# Side-chain preferences of an antibody Fv against a DUF3572 domain

The surface covered by the binder was largely helical, with hydrophobic side chains lying among charged ones and short loops at its margins. It belonged to a DUF3572 domain-containing protein from Rhodospirillales, and the binder was an antibody Fv. All structures and binding outcomes described here were model predictions, and experiments might show otherwise.

Target sequence: MHDTMLSPASAEVTALRALAWLVTDQDRAMRFLALTGCDSQTLRQRAGEAEVLGAVLDFLLDDESALLAFADEVDLPAQSVALARHALPGALRR

Starting design: VH: EVQLVESGGSVVQPGRALRLSCAASGIKKGLVEEYWVRQAPGKGLEWLGYILDQVIPEYYADSVKGRFTISRDNSKNTLYLQMNSLRIEDTAVYYCAKYNFRSKKDDSSREVWGQGTTVTVSS VL: QSVLTQPRSVSGSPGQSVTISCTGTSSDIEGFAYVSWYQQHPGKAPKFMIYDNSKRPSGVPDRFSGSKSGNTASLIISGLQAEDEADYYCSSRISAAHLVFGGGTQLTVL

The two are predicted to dock like this:
Amino acid sequence: MHDTMLSPASAEVTALRALAWLVTDQDRAMRFLALTGCDSQTLRQRAGEAEVLGAVLDFLLDDESALLAFADEVDLPAQSVALARHALPGALRR
Amino acid sequence: EVQLVESGGSVVQPGRALRLSCAASGIKKGLVEEYWVRQAPGKGLEWLGYILDQVIPEYYADSVKGRFTISRDNSKNTLYLQMNSLRIEDTAVYYCAKYNFRSKKDDSSREVWGQGTTVTVSS
Amino acid sequence: QSVLTQPRSVSGSPGQSVTISCTGTSSDIEGFAYVSWYQQHPGKAPKFMIYDNSKRPSGVPDRFSGSKSGNTASLIISGLQAEDEADYYCSSRISAAHLVFGGGTQLTVL
Repeated sequence: MHDTMLSPASAEVTALRALAWLVTDQDRAMRFLALTGCDSQTLRQRAGEAEVLGAVLDFLLDDESALLAFADEVDLPAQSVALARHALPGALRR
Repeated sequence: EVQLVESGGSVVQPGRALRLSCAASGIKKGLVEEYWVRQAPGKGLEWLGYILDQVIPEYYADSVKGRFTISRDNSKNTLYLQMNSLRIEDTAVYYCAKYNFRSKKDDSSREVWGQGTTVTVSS
Repeated sequence: QSVLTQPRSVSGSPGQSVTISCTGTSSDIEGFAYVSWYQQHPGKAPKFMIYDNSKRPSGVPDRFSGSKSGNTASLIISGLQAEDEADYYCSSRISAAHLVFGGGTQLTVL
């Protein structure tokens, strides 16, 4: 069990890498774009925004198979994704 | 076996432009973070900019934002740094680097750097 | 004016251990993530020594280790050898895509 919160920077890096990962699969990418109402160009322009990064992590947290696949790909405990999401809401309003 | 080779460094006057190239061999595509770093004579390392996949925008250090542009030619597996409005303080050795954040890869090529290419800006 | 502060120089004798620190400014808004360490010999490109705070790439001797606690990261070099004499840089992410380097530390092996 992790005794410390992830830093905002760690959470942002995790989310950015998760975004890069999720778009490698056409079906995942299409579901994410549909869920957020974005087209791919808008997503590219906004990818660094906290709101978009939070949405990426929410997408993973709502899809256990994707969450586990991403966590395995980047060698993170799956719970680190939830910790990263938790760190972002406060960081986003900073 | 995995190699990065920078090229395009030269001696130029202030205000001119140069394009640096970073040709890669042996590096798999996808989930690779790529960046440029420079080192002025006798100084430390300075990160210049970052690119990750086509979905994510390029990022730049404040010192070069608006003057330098990072781009890729995927067919040549080559990363570029377009440097415009060069200044004397841009004199440095320029390195490219690539970081693969996939966990299951051989750690010996986790991050790879080139040998550098020298840019001298003098009047 | 680096965000990451390293001592200008450290020294040690062959066989000893040294620690090179890398300290960031403390902030509720900014944390440091994915600390890496690089070794650079004169005239050469930086060599990747440690990533993800404490992981060692294949081919790097296990006498090199890294750790991070709070806003301070450390590179520990045990069993110092003459070839360890070099400049050492830390790096970190301070936001999603913004990397920074420390100012560098010159290690002398006496």

Numbering runs sequentially along each chain and follows no antibody scheme. Binder residues are marked heavy or light.

In the starting model, heavy CDR-H2 lay across target L16, L19, A20 and V23. Heavy E33 and E58 formed salt bridges with target R17 and R44, while CDR-H3 reached target D72 to D75. The light chain covered target A9 to T14. Each trial was compared with the parent sequence, meaning the best design up to that point.

## Trial 1

The predicted binding call for heavy Q54D and I56D with light A33S and A96L was a large loss. Heavy I56 had rested against target L16 and A20, and both it and heavy Q54 had made backbone hydrogen bonds to target R44. Neither aspartate held a contact, plausibly because a carboxylate is costly to bury on a hydrophobic patch. Light S33 only grazed target S10, and although light L96 reached target L16, the pose shifted and heavy E33 lost its salt bridge.

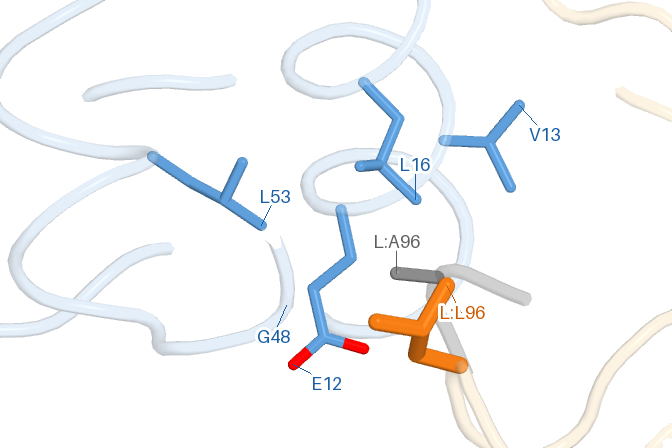
Light A96L is shown with target E12, V13, L16, G48 and L53, with the old side chain gray, the new one orange and target residues blue. Dashes in these pictures mark polar contacts in a single prediction; only those that persist from model to model count as bonds in the text.

## Trial 2

In predicted binding, heavy I56L and S103D with light I29F and A96E were a long step backward from the parent sequence. Heavy L56 added target L19 but lost the bond to target R44. Heavy D103 gave up the serine's hold on target E73 to D75, and light E96 lost the backbone bond to target E12. Both swaps put acids beside acids, suggesting repulsion. Light position 29 stayed off the interface.

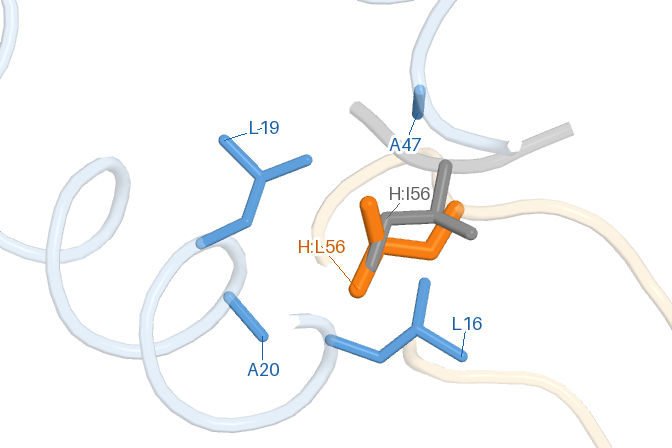
Heavy I56L is shown with target L16, L19, A20 and A47.

## Trial 3

Heavy E34D and I56L with light F32Y and A96S gave a looser predicted binder than the parent sequence. Heavy L56 traded target L16 for L19 and kept its bond to target R44, while light Y32 reached target L6. Heavy position 34 made no contact either way. Light S96 kept the backbone bond to target E12 but lost alanine's close fit against it, a possible but unisolated cause.

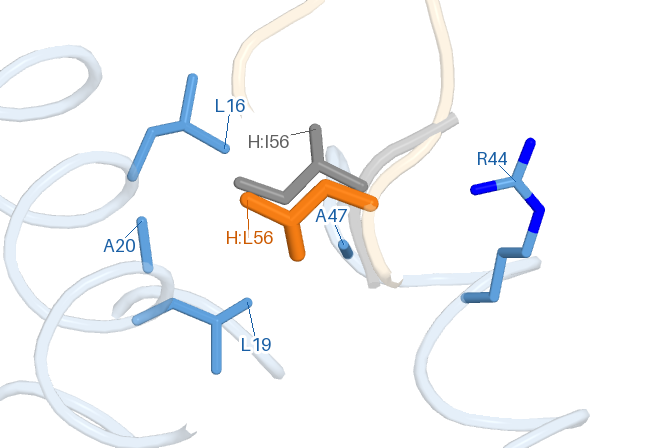
Heavy I56L is shown with target L16, L19, A20, R44 and A47.

## Trial 4

With heavy Q54D, V55F and F101Y and light A96L swapped in, the binder ended up much weaker in the prediction. Heavy F55 left target L19 but spread over target V23, S40, L43 and R44, and light L96 added target G48. Heavy D54 and Y101 kept their predecessors' contacts. The contacts did not explain the loss.

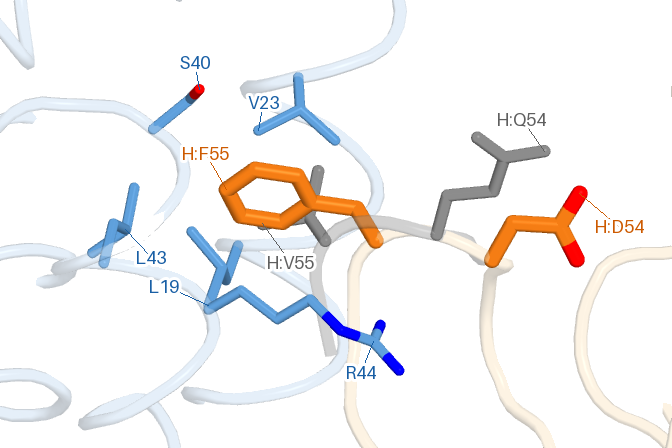
Heavy V55F and Q54D are shown with target L19, V23, S40, L43 and R44.

## Trial 5

Set against the parent sequence, the heavy E33V and D53L variant was predicted to bind far less well. Valine could not replace the salt bridge from heavy E33 to target R17, and heavy position 53 remained marginal. The pose shifted, parting heavy L31 from target W21 and E73. The charge pair may have helped to fix the binder's position.

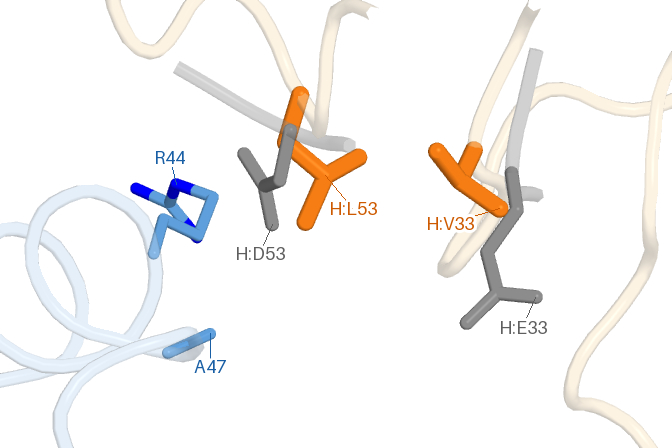
Heavy D53L and E33V are shown with target R44 and A47, with the old binder laid onto the new pose.

## Trial 6

The predicted binding call for heavy L52I, I56L and S103G with light G31D was a gain, and this design became the parent sequence. Heavy I52 added target L16 to its contact with target A20, while heavy L56 moved from target L16 to L19 and kept its bond to target R44. Together they may have covered the hydrophobic patch better. Heavy G103 retained only the main-chain bond to target E73, and light D31, like the glycine, skimmed target S7 and A9. No single swap could be credited, and I56L had also appeared in losing variants.

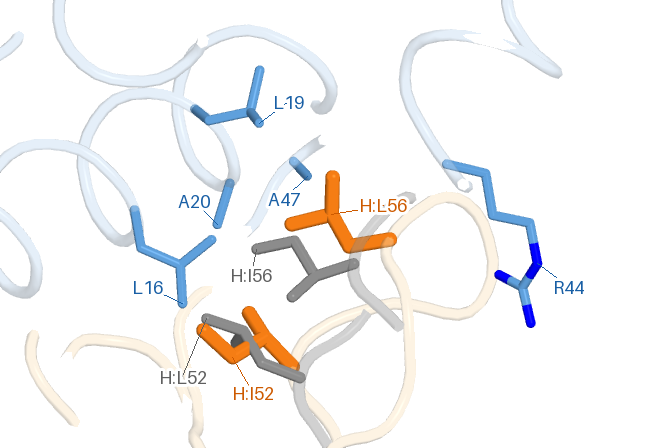
Heavy I56L and L52I are shown with target L16, L19, A20, R44 and A47.

## Trial 7

In computed binding, heavy I52F and Y59L were a step backward from the parent sequence. Heavy F52 met the same target L16 and A20 as isoleucine, but heavy L59 lost tyrosine's contact with target L16, and heavy Q54 released target R44. Either the added bulk at 52 or the shorter reach at 59 could have been responsible.

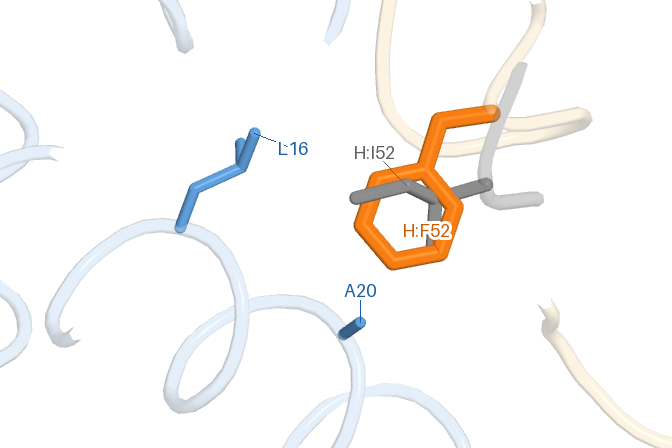
Heavy I52F is shown with target L16 and A20.

## Trial 8

Heavy D53E, E58P and Y59S with light A33E produced a looser predicted binder than the parent sequence. Proline removed the salt bridge to target R44, serine lost the contact with target L16, and heavy E53 lost a faint one with target V23. Light E33 kept target S10 but not A9. The combined losses in CDR-H2 offered a likely explanation.

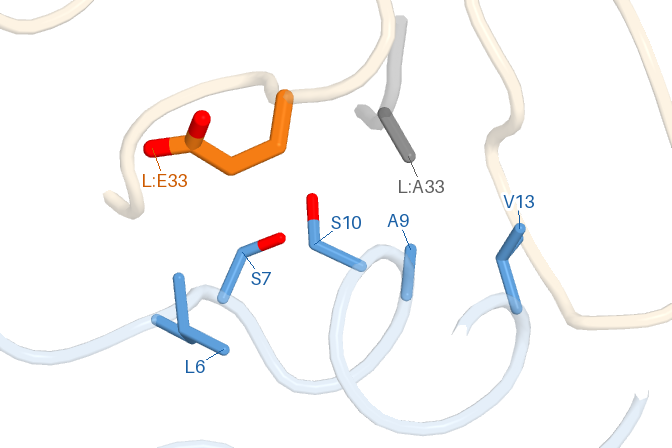
Light A33E is shown with target L6, S7, A9, S10 and V13.

## Trial 9

Swapping in light D31N and R93V left a weaker binder in the model. Light V93 kept target V13, added target A9 and removed a positive charge near target R17, all seemingly favorable. However, light N31 lost its faint contacts, and light A96 no longer sat against target E12 and L16, which may have outweighed those benefits.

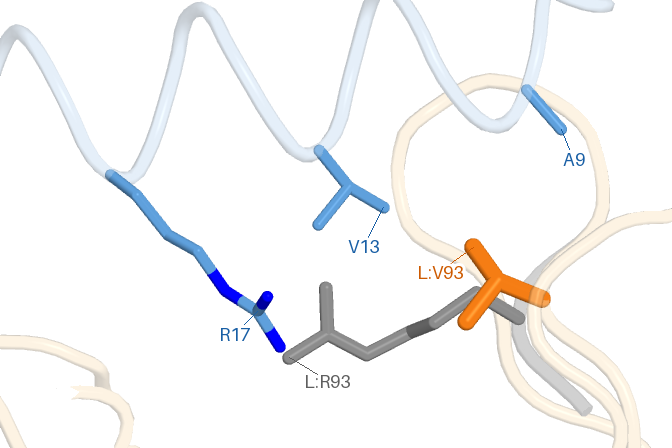
Light R93V is shown with target A9, V13 and R17.

## Trial 10

The predicted binding of the heavy G103N and K104P variant was practically indistinguishable from that of the parent sequence, which was retained. Heavy N103 kept the main-chain bond to target E73 and met target D75, perhaps compensating for the contact lost with heavy K104. Heavy Q54 again released target R44, suggesting that this bond was dispensable.

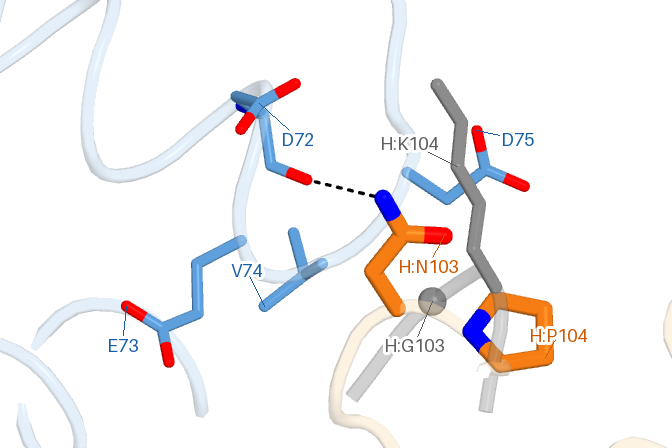
Heavy G103N and K104P are shown with target D72, E73, V74 and D75.

## Trial 11

The computed binding call for heavy K104H with light A33D was a large loss. Histidine only brushed target D75, heavy G103 lost its bond to target E73, and light D33 left target A9 and S10 altogether. Since heavy K104 had just proved replaceable, suspicion fell on the aspartate or the broken main-chain bond.

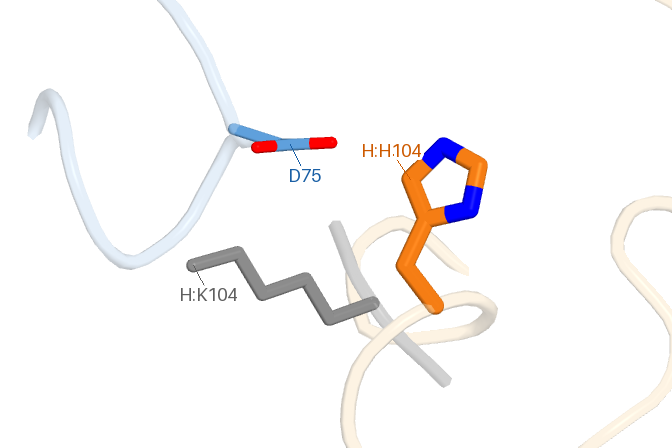
Heavy K104H is shown with target D75.

## Trial 12

In predicted binding, heavy Y50E, L56M, E58D and F101G were a major step backward from the parent sequence. The binder could not be placed reliably, so its new contacts were unknown. Glycine removed the ring that had lain against target R17 and V74, and aspartate shortened the acid paired with target R44. The other swaps altered side chains facing target L16, L19 and A20. Several supports had probably weakened at once.

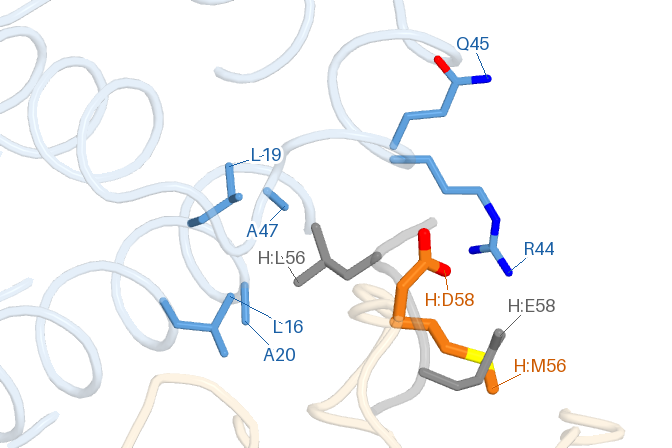
Heavy L56M and E58D are shown with target L16, L19, A20, R44, Q45 and A47, with the variant laid onto the earlier design's pose.

## Trial 13

Heavy E58P and G103S with light D31G and A96L gave a far looser predicted binder than the parent sequence. The salt bridge to target R44 disappeared, and the restored heavy S103 failed to keep the main-chain bond to target E73. Light G31 remained peripheral. Light L96 added target G48, which apparently did not offset the lost polar contacts.

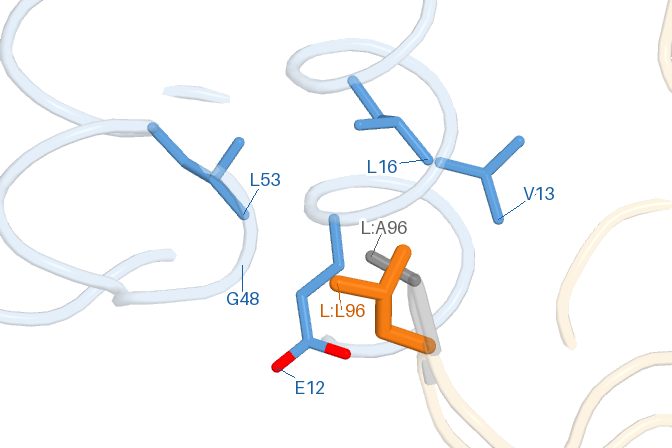
Light A96L is shown with target E12, V13, L16, G48 and L53.

## Trial 14

With heavy L56R and F101M and light D31M and Y34F swapped in, the binder was expected to be much weaker. No dependable pose emerged. Arginine put a positive charge at a position that had faced target L19, A20 and R44, and methionine replaced the ring beside target R17. Light F34 lacked the hydroxyl suited to the former hydrogen bond with target T14. Any of these could have contributed, whereas light position 31 had been marginal.

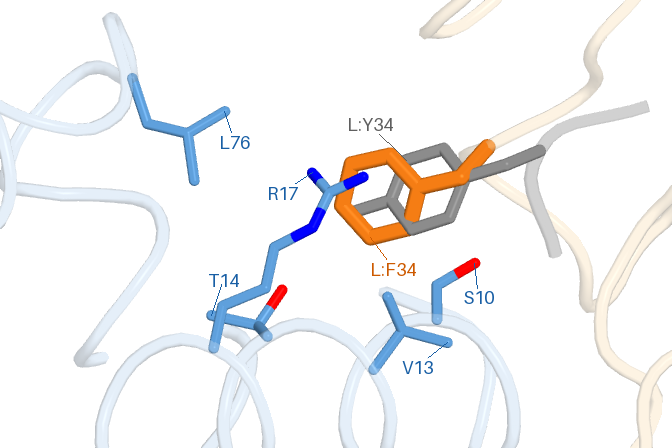
Light Y34F is shown with target S10, V13, T14, R17 and L76.

## Trial 15

Against the parent sequence, the variant with heavy L31V and L56K and light D31P and S95G was far inferior in predicted binding. Its placement was too uncertain to assign contacts. Lysine again put charge by the hydrophobic patch, and valine may have been too short to reach target W21 and E73 as leucine had. The light swaps changed the backbone flexibility of residues at the rim.

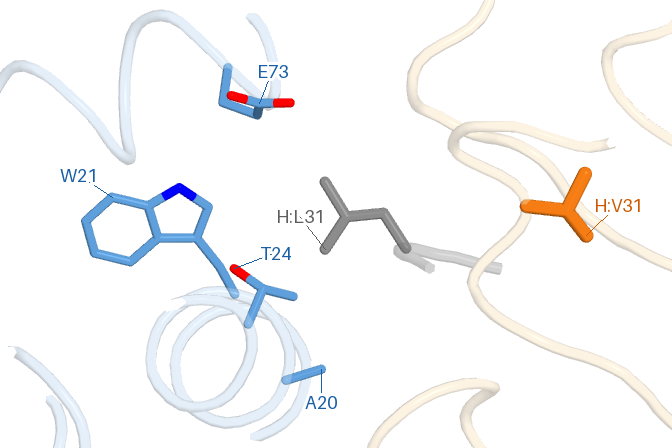
Heavy L31V is shown with target A20, W21, T24 and E73, with the variant laid onto the earlier design's pose.

## Trial 16

The predicted binding call for heavy Y50R with light D31N was a large loss. Neither position had more than glancing contacts, but heavy E33 lost its salt bridge to target R17 and heavy F101 moved from target V74 to A20. The new arginine may have disturbed the nearby charge pair, although light D31N had also featured in an earlier loss.

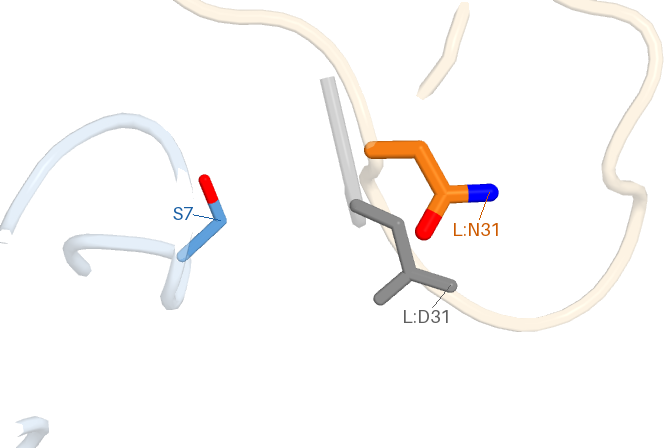
Light D31N is shown with target S7.

## Trial 17

In predicted binding, heavy G30T and V55L were an improvement, and this design became the parent sequence. Threonine met target T24, where glycine had made no contact. Heavy L55 lightly touched target V23 as well as R44, and heavy Y59 gained a hydrogen bond to the backbone of target G48, although heavy R102 fitted less closely against target E73. A modest extension of the interface was a plausible cause, but neither swap was tested alone.

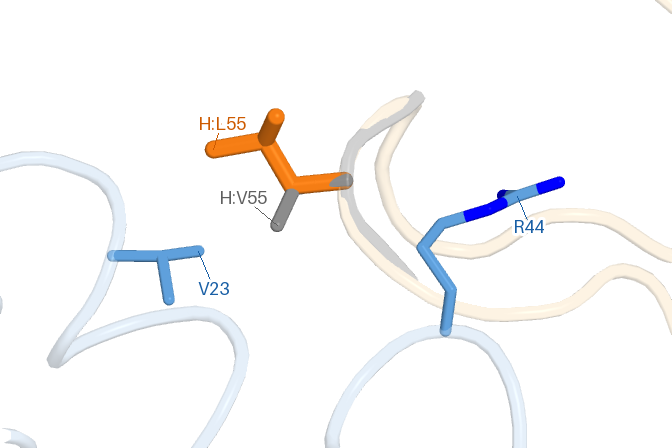
Heavy V55L is shown with target V23 and R44.

## Trial 18

Light R93W and I94L gave a binder predicted to be about as tight as the parent sequence, which was retained. Tryptophan kept the contact with target V13, and light L94 skimmed target A9 as isoleucine had. Removing the positive charge near target R17 brought no evident benefit, suggesting that the repulsion had been minor.

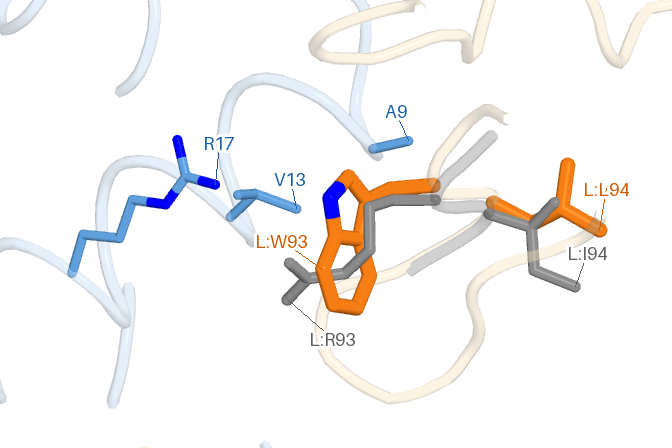
Light R93W and I94L are shown with target A9, V13 and R17.

## The resulting design and the target's preferences

The best design was that of trial 17, carrying heavy G30T, L52I, V55L, I56L and S103G and light G31D. Its interface was modelled with confidence, and it was predicted to bind better than the starting design.

Final design: VH: EVQLVESGGSVVQPGRALRLSCAASGIKKTLVEEYWVRQAPGKGLEWLGYIIDQLLPEYYADSVKGRFTISRDNSKNTLYLQMNSLRIEDTAVYYCAKYNFRGKKDDSSREVWGQGTTVTVSS VL: QSVLTQPRSVSGSPGQSVTISCTGTSSDIEDFAYVSWYQQHPGKAPKFMIYDNSKRPSGVPDRFSGSKSGNTASLIISGLQAEDEADYYCSSRISAAHLVFGGGTQLTVL

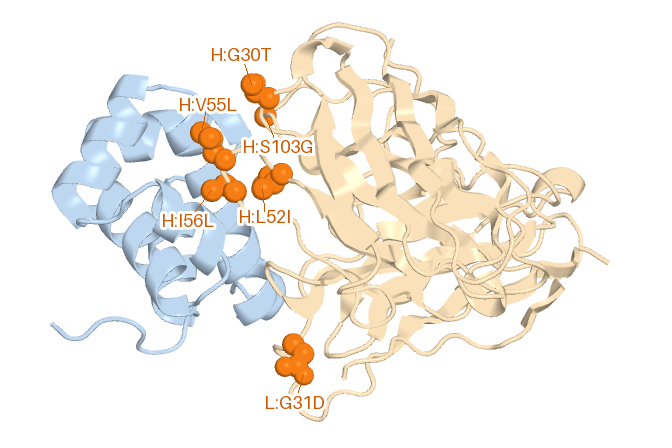
The whole final complex is shown with the target pale blue, the binder pale orange and side chains that differ from the start as orange spheres.

Because swaps were always combined, the preferences at single positions remained inferences. The predictions favored branched aliphatic side chains at heavy 52 and 56 over target L16, L19 and A20, with glutamates at heavy 33 and 58 to pair with target R17 and R44. They also favored keeping heavy L31 against target W21, heavy F101 against target R17 and V74, and heavy Y59 near target G48. Target E73 was held by a salt bridge from heavy R102 and a main-chain bond from heavy 103, where glycine or asparagine served. At the edges, heavy T30 and L55 were favored as a pair, and small alanines at light 33 and 96 suited target A9, S10 and E12.

The predictions argued against charge at heavy 50 or 56, acids facing the target's acidic residues, and larger side chains at light 33 or 96. Above all, they favored preserving the hydrophobic patch and its flanking salt bridges, since extra contacts elsewhere did not make up for disrupting them.